# Binder variants against a DUF4435 domain-containing protein

The target is a DUF4435 domain-containing protein from Cyanobacteriota.

Target sequence: MSEIKKTIEKSKLIIGEGKEDVILFSQLIEYLEINDIQVIDYEGKDNLNNYLKTLPLIPGFSNLRSLGIARDADESFDDASKSIEGSLRRHKLNEIENLKIEKFILPDNSSPGMLEDLCLKSIHTDEISCIEDFFQCIETSTSRKSNKISKAKIYAWLSTQEHPDKRLGAAAQAGYIKWDNEAFKELTNFIKNL

Starting minibinder: MSEEEREREARRAMRMIQADYREVADAIEEASPEEAERFRERAREIRRKYADDMRRSRRVRQFHDLAEGIVLEEIEKLARRQ

In silico complex, binder last:
């Protein structure tokens, strides 16, 4: 079954891994008062290669001047970077004249991690200390540890907010994320330079 | 011709190329393996249709070849289902 892909409607496009990524990037773009960047998700890290392969057939591609590709570093920034570069070469996207292609590998274009690690770095030190103490207390008492600790910490932080049941994207829309924090410097530069 | 006019013509050609190849890709989704040769012929028609645009612009040629490659791969997948 062919997936219905969202039409490219602007001259600059950022593609992100999922819905939460798209909402966060869009909120930051709005905060920066930028109007010429569209954000689309490729629906999971396993779909990035196929998305890039079929991208030339998405309506609006021919007017595209800049493409930003965002994904998590996970365990290795270098591996994530090489994976994107390999896909670009395999599908010859790097050979298209007048198409600027940039990468942003979460959290900061250098470290391992994910979107949630970026958001955690933007939270006040006092709050992070309390959250880390909470998880340490549970681990000490039960020997139970999350295998997705960055996500768990963000969900714990979200649960302390005025509306405690928001997912990360909705929290950004509600103003819980402070975009002027230094943690967002690299992502902001990526967006501004696209 | 001015540089702006060349760029506009190239972008227009690329949109038309994309539309033609997307039509083929959409049709393949509902097709049977025996229709594969019809789609190969359509792809050859598309290549001929834009031959002048491709000669005038490397960007148009590169884009055409990308779109053609995607569609030709889908045609061969269709044919192998026999």
């Amino acid at each position: 079954m062919s997936e219905i892909k969202k039409t490219i409607e602007k001259s600059k496009l950022i593609i992100g891994e999922g819905k939460e990524d798209v909402i966060l990037f869009s909120q930051l773009i709005e905060y920066l008062e930028i109007n010429d960047i569209q954000v689309i998700d490729y629906e999971g890290k396993d779909n990035l290669n196929n998305y890039l392969k079929t991208l030339p057939l998405i309506p609006g591609f021919s007017n595209l001047r800049s493409l930003g590709i965002a994904r998590d570093a996970d365990e290795s920034f270098d591996d994530a970077s090489k994976s994107i570069e390999g896909s670009l070469r395999r599908h010859k996207l790097n050979e298209i004249e007048n198409l600027k292609i940039e990468k942003f590998i979460l959290p900061d274009n250098s470290s391992p991690g994910m979107l949630e690690d970026l958001c955690l770095k933007s939270i006040h030190t006092d709050e992070i200390s309390c959250i880390e103490d909470f998880f340490q207390c549970i681990e000490t008492s039960t020997s139970r540890k999350s295998n997705k600790i960055s996500k768990a910490k963000i969900y714990a932080w979200l649960s302390t907010q005025e509306h405690p049941d928001k997912r990360l994207g909705a929290a950004a829309q509600a103003g819980y994320i402070k975009w002027d924090n230094e943690a967002f410097k690299e992502l902001t530069n990526f967006i501004k330079n696209l | 011709m001015s540089e702006e006019e060349r760029e506009r013509e190239a972008r227009r050609a690329m949109r038309m190329i994309q539309a033609d190849y997307r039509e083929v890709a959409d049709a393949i989704e509902e097709a049977s393996p025996e229709e594969a040769e019809r789609f190969r012929e359509r792809a050859r028609e598309i290549r001929r249709k834009y031959a002048d645009d491709m000669r005038r612009s490397r960007r148009v040629r590169q884009f055409h070849d990308l779109a053609e490659g995607i569609v030709l791969e889908e045609i061969e997948k269709l044919a192998r289902r026999q």

All structures and binding outcomes are computed rather than measured.

## 1. Ala67Val

The starting design is the first reference, and its Ala67, in helix 3, only grazes target Leu57. The change Ala67Val is predicted to improve binding, and this variant becomes the reference.

Val67 packs against target Pro56 and Leu57, and binder Val71 now reaches Leu57 too. The larger side chain probably fills space beside this hydrophobic patch. That appears to outweigh the loss of hydrogen bonds from binder Arg22 and Gln62 to the target backbone, and of binder Phe63's contact with Pro56.

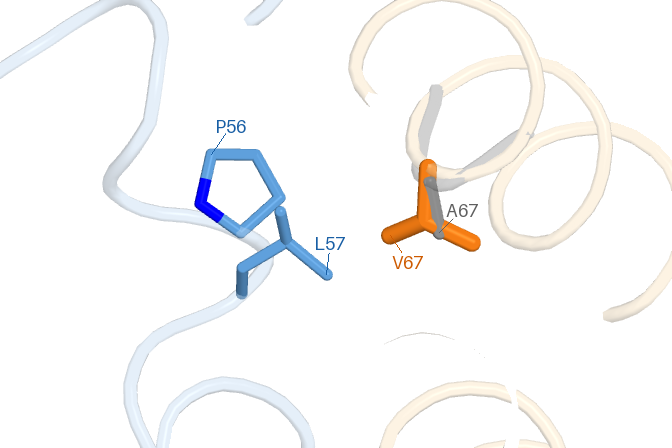
Ala67Val beside target Pro56 and Leu57, with the old side chain in gray, the new one in orange and target residues in blue. Dashes in these pictures mark polar contacts in a single prediction; only those that persist from model to model count as bonds in the text.

## 2. Glu29Met and Leu66Ala

This variant combines Glu29Met in helix 1 with Leu66Ala in helix 3. In the reference, Glu29 rests against target Met1, and Leu66 against target Pro56 and Ile96. Predicted binding is about the same, so the reference stays.

Met29 has no steady partner, and Ala66 only brushes target His91 and Lys92. Elsewhere, binder Met14, Arg22 and Arg59 gain contacts while Val71 loses its packing, so gains and losses may cancel.

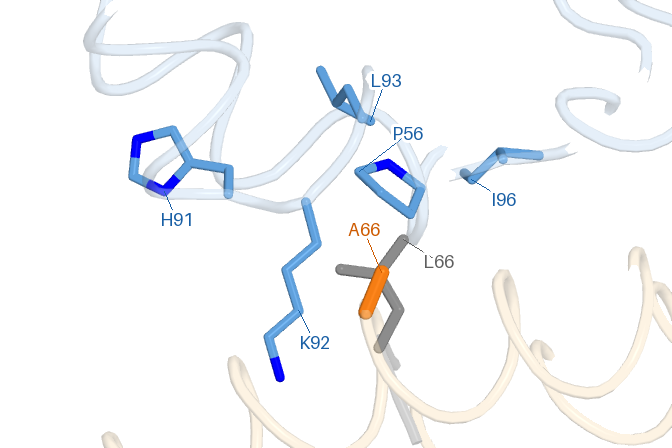
Leu66Ala with target Pro56, His91, Lys92 and Ile96.

## 3. Gln18Met

Gln18, in binder helix 1, hydrogen-bonds to the backbone of target Pro56 and Ile58 and packs against Leu57. With Gln18Met, predicted binding is far weaker, and the change is dropped.

The variant has no reliably modelled bound position. Methionine is similar in length to glutamine but lacks its amide, which suggests that hydrogen bonding to the target backbone helps anchor the binder here.

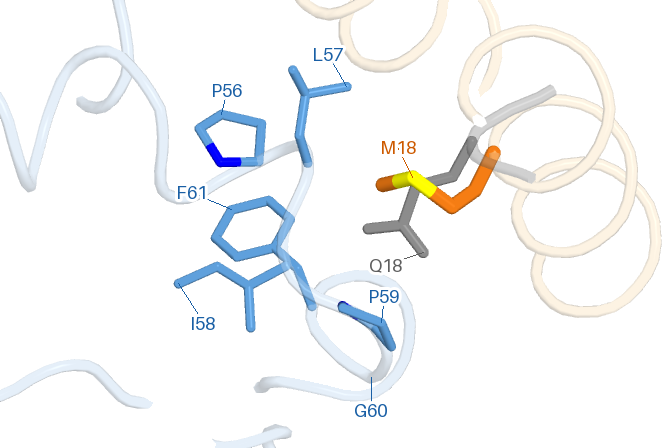
Gln18Met beside the target stretch from Pro56 to Phe61.

## 4. Arg22Tyr and Leu66Glu

Arg22Tyr replaces a helix 1 residue lying against target Pro59, while Leu66Glu replaces the leucine touching target Pro56 and Ile96. The pair comes out far behind the reference in the prediction and is not kept.

No convincing complex emerges. A carboxylate between nonpolar target residues would probably be costly, and tyrosine may fit poorly where the flexible arginine lay, but the two effects cannot be separated.

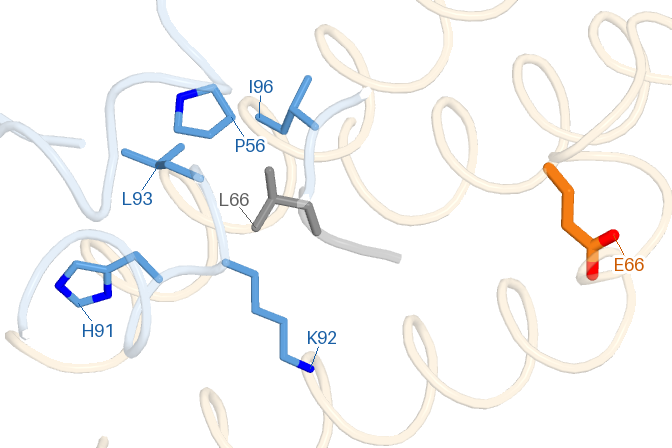
Leu66Glu, with the variant laid onto the reference pose, near target Pro56, Lys92 and Ile96.

## 5. Gln62Phe

In the reference, Gln62 of helix 3 makes only marginal contact with target Glu95. The Gln62Phe variant is predicted to bind better and becomes the reference, carrying Val67 with it.

Phe62 packs against target Glu95 and Ile96. Its broad ring probably covers the isoleucine and the aliphatic part of the glutamate, surface that the glutamine left largely unused.

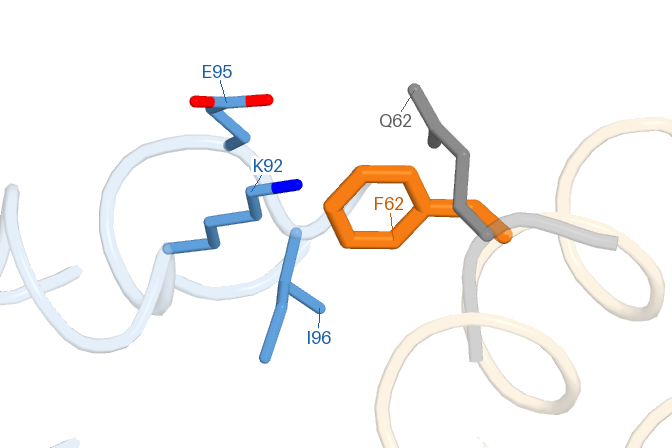
Gln62Phe with target Lys92, Glu95 and Ile96.

## 6. Arg22Tyr and Phe62Val

Here Arg22Tyr is paired with Phe62Val. In the current reference, Arg22 hydrogen-bonds to the backbone of target Leu57 and touches Pro59, while Phe62 covers target Glu95 and Ile96. Together the changes are predicted to impair binding severely, and neither is retained.

Tyr22 packs against Leu57 and Pro59 without the hydrogen bond, and the shorter Val62 reaches Glu95 but not Ile96. Either loss could contribute, and a salt bridge gained between binder Arg58 and target Glu97 evidently does not compensate.

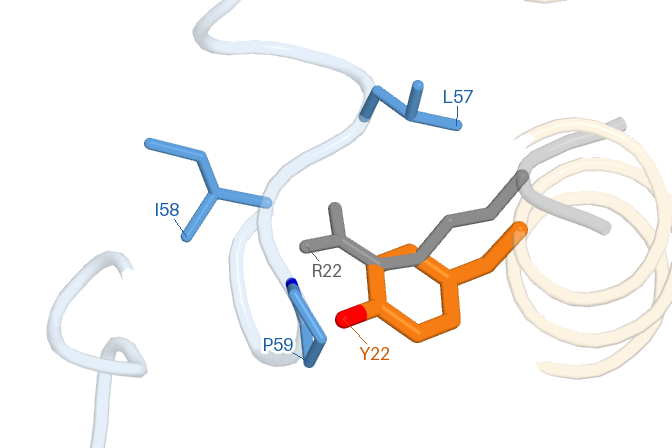
Arg22Tyr next to target Leu57, Ile58 and Pro59.

## 7. Leu66Ile

Leu66Ile exchanges the binder leucine that sits against target Pro56 and Ile96 for its isomer. Predicted binding is much weaker, so the reference keeps leucine.

Ile66 still touches both residues and adds target Lys92, so the contacts do not explain the result. Since alanine is tolerated in variant 2, alongside another change, the cause may be an awkward fit of isoleucine's branch near the helix backbone more than any need for bulk.

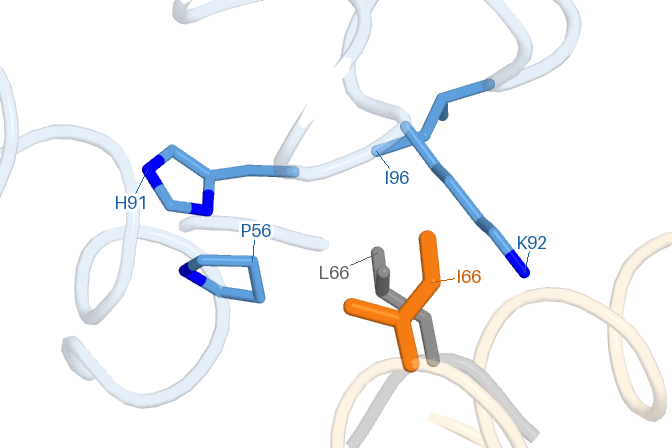
Leu66Ile among target Pro56, His91, Lys92 and Ile96.

## 8. Arg59Lys

Binder Arg59, in helix 3, lightly touches target Ser62, Glu97 and Asn98. Arg59Lys comes out about level in the prediction and is not adopted.

Lys59 remains only loosely in touch with Glu97 and Asn98. Exchanging one long, positive side chain for another probably matters little when neither engages the target firmly.

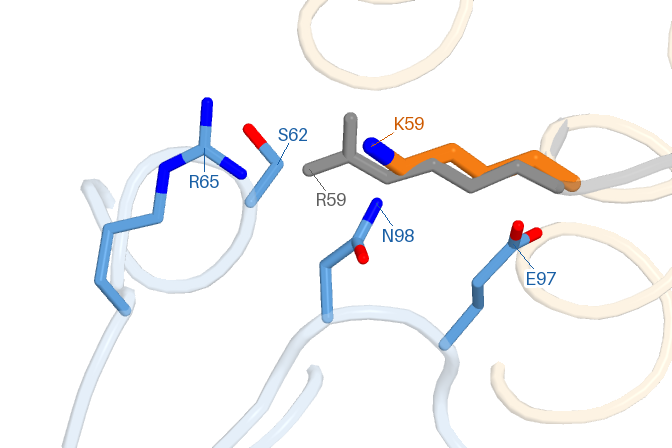
Arg59Lys with target Ser62, Arg65, Glu97 and Asn98.

## 9. Arg22Val and Leu66Tyr

This variant carries Arg22Val and Leu66Tyr. The reference's Arg22 bonds to the backbone of target Leu57 and lies against Pro59, and its Leu66 contacts target Pro56 and Ile96. The variant is predicted to bind far worse and is set aside.

The binder cannot be placed on the target with confidence. Valine lacks arginine's reach and hydrogen-bonding groups, and tyrosine may crowd the space around position 66. Either change, or both, could be responsible.

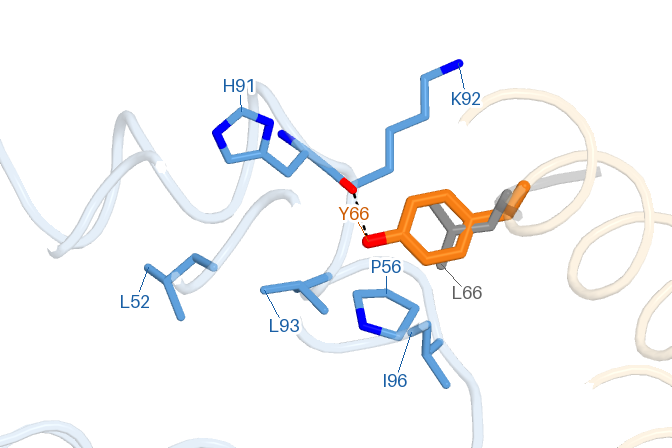
Leu66Tyr near target Leu52, Pro56, Lys92 and Ile96.

## 10. Lys77Glu

Lys77, in binder helix 3, lies close to another positive residue, target Lys53. Reversing its charge with Lys77Glu leaves predicted binding essentially unchanged, and the reference stands.

Glu77 removes the like-charge pairing but hardly touches Lys53. The position is probably too peripheral for its charge to count for much.

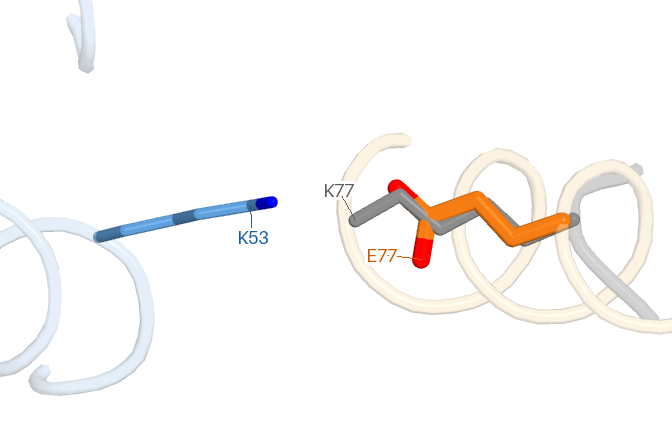
Lys77Glu and target Lys53.

## 11. Glu73Trp

Glu73, one turn earlier in the same helix, forms a salt bridge with target Lys53. Glu73Trp is predicted to impair binding, so the glutamate stays.

Trp73 packs against Lys53, and binder Lys77 is no longer close to that residue. Neither effect seems to make up for the salt bridge, suggesting that this target lysine is better served by an opposite charge than by an aromatic surface.

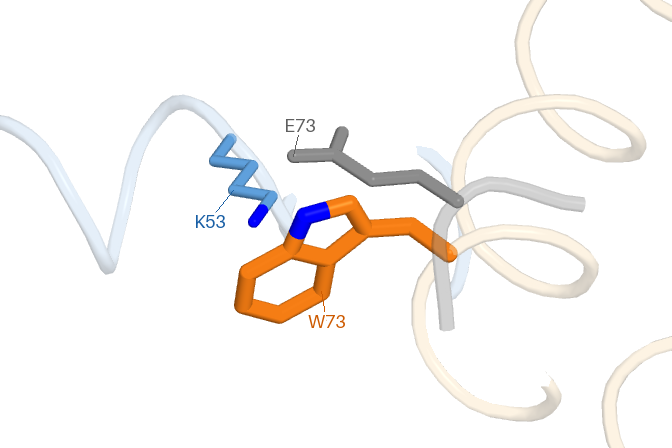
Glu73Trp and target Lys53.

## 12. Glu7Asp and Arg59Gln

Glu7Asp shortens a helix 1 residue that forms a salt bridge with target Arg65. Arg59Gln neutralizes the residue that skims target Ser62, Glu97 and Asn98. The variant comes out ahead in the prediction, and both changes join Val67 and Phe62 in the reference.

Asp7 keeps the salt bridge and adds packing and a hydrogen bond with target Asn98. Gln59 also hydrogen-bonds to Asn98 and rests against Glu97. Binder Arg11 gains packing against target Arg65 and hydrogen bonds to the backbone of Leu64 and Asn98. The shorter side chains may let this polar network close up, although neither change can be credited alone.

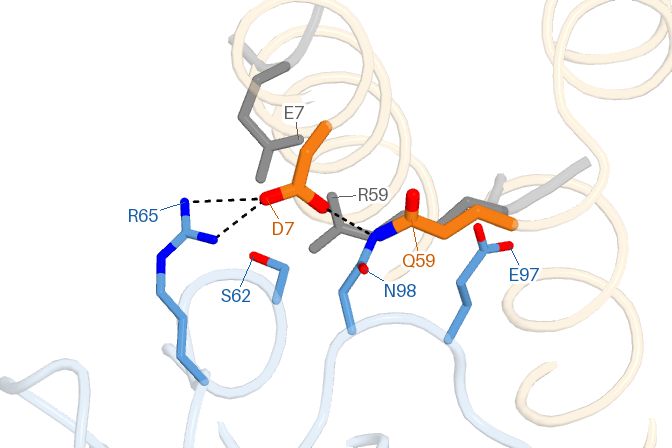
Arg59Gln and Glu7Asp with target Ser62, Arg65, Glu97 and Asn98.

## 13. Arg15Leu

Binder Arg15, in helix 1, makes glancing contact with target Ser62 and Asn63. The Arg15Leu variant is predicted to bind about as well as the reference, which is retained.

Leu15 merely brushes Ser62. The similar result with a charged and a nonpolar side chain suggests that this position contributes little to the interface.

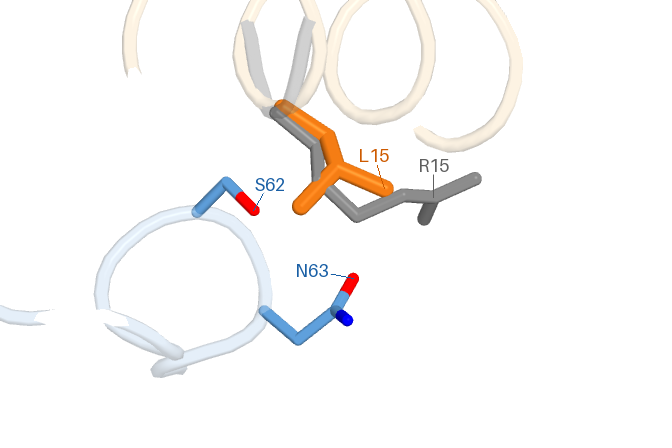
Arg15Leu beside target Ser62 and Asn63.

## 14. Arg22Pro

Arg22Pro alters a helix 1 residue that, in the present reference, packs against target Pro59. Predicted binding is far weaker, and arginine is kept.

No dependable binding arrangement is found. Proline lacks the backbone amide hydrogen that a helix relies on, so it may distort helix 1 and displace nearby binder Gln18. The result therefore does not show how much the arginine side chain itself contributes.

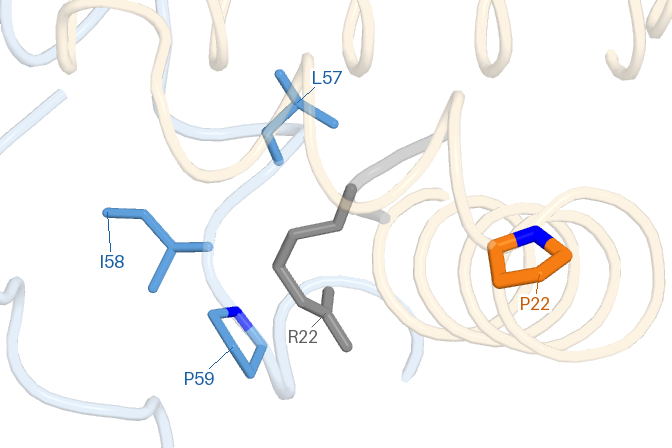
Arg22Pro, with the variant laid onto the reference pose, beside target Leu57, Ile58 and Pro59.

## 15. Gln18Ser

Gln18Ser shortens the binder residue that hydrogen-bonds to the backbone of target Pro56 and Ile58 and leans on Leu57. The prediction shows no appreciable difference in binding, and Gln18 remains in the reference.

Ser18 preserves the hydrogen bond to Pro56 while giving up the other contacts. Set beside the methionine of variant 3, this suggests that donating a hydrogen bond to the target backbone matters more here than side-chain size.

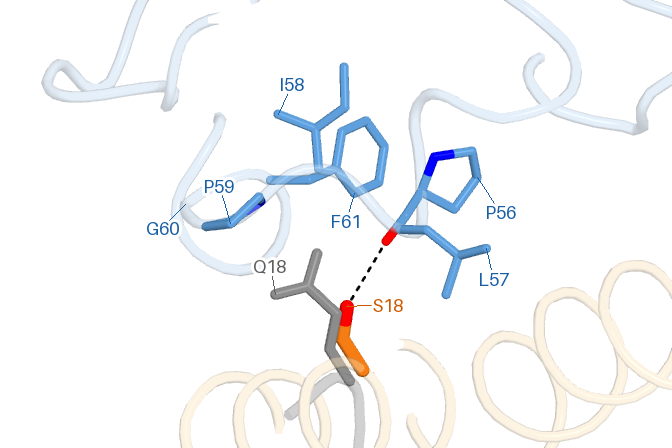
Gln18Ser beside the target stretch from Pro56 to Phe61.

## 16. Asp7Lys

Binder Asp7 forms a salt bridge with target Arg65 and both packs against and hydrogen-bonds to Asn98. The Asp7Lys variant comes out behind in the prediction and is not carried forward.

Lys7 has no steady contact with the target. Binder Arg11 also loses its packing against Arg65 and its hydrogen bonds to the backbone of target Ser62 and Leu64. A positive charge facing Arg65 is probably repelled, loosening the surrounding network.

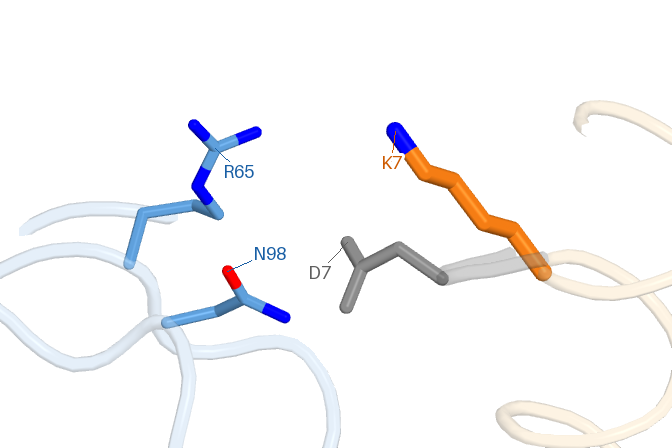
Asp7Lys with target Arg65 and Asn98.

## The best design and what the target favors

The best design overall is variant 12, which carries Glu7Asp, Arg59Gln, Gln62Phe and Ala67Val. It is predicted to bind far better than the starting design, and its interface is modelled with confidence.

Final sequence: MSEEERDREARRAMRMIQADYREVADAIEEASPEEAERFRERAREIRRKYADDMRRSRQVRFFHDLVEGIVLEEIEKLARRQ

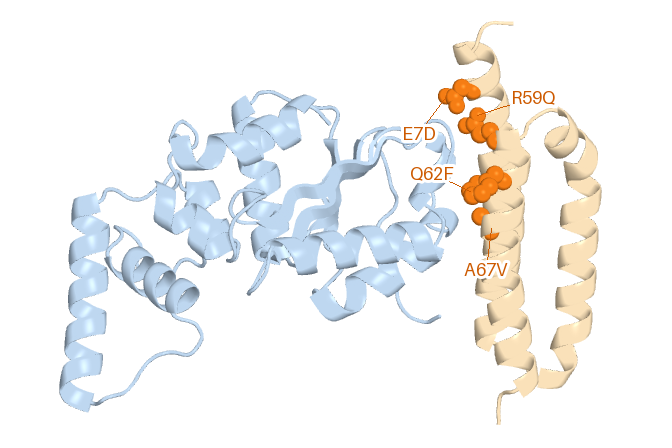
The whole final complex, with the target in pale blue, the binder in pale orange and the side chains that differ from the start as orange spheres.

The predictions favor closely fitted hydrophobic packing from binder helix 3. Valine is preferred to alanine at position 67, where it joins Ile70 and Val71 over the patch formed by target Pro56 and Leu57. Phenylalanine is preferred to glutamine at position 62, against target Glu95 and Ile96. Position 66 appears sensitive to shape: leucine suits it and alanine is tolerated in a paired change, but isoleucine is strongly disfavored, as are the pairs containing glutamate or tyrosine.

Around this core, the predictions favor specific polar partners. On the binder, these are a hydrogen-bond donor such as glutamine or serine at position 18, an acid at 73 for target Lys53, and Asp7 together with Gln59 near target Arg65 and Asn98. Binder Arg22 is safest retained, since every variant replacing it is predicted to bind far worse, although only proline is tested alone. Binder positions 15 and 77 seem more tolerant. The predictions argue against a nonpolar side chain at 18, proline at 22, a positive charge at 7, and trading the salt bridge at 73 for aromatic bulk.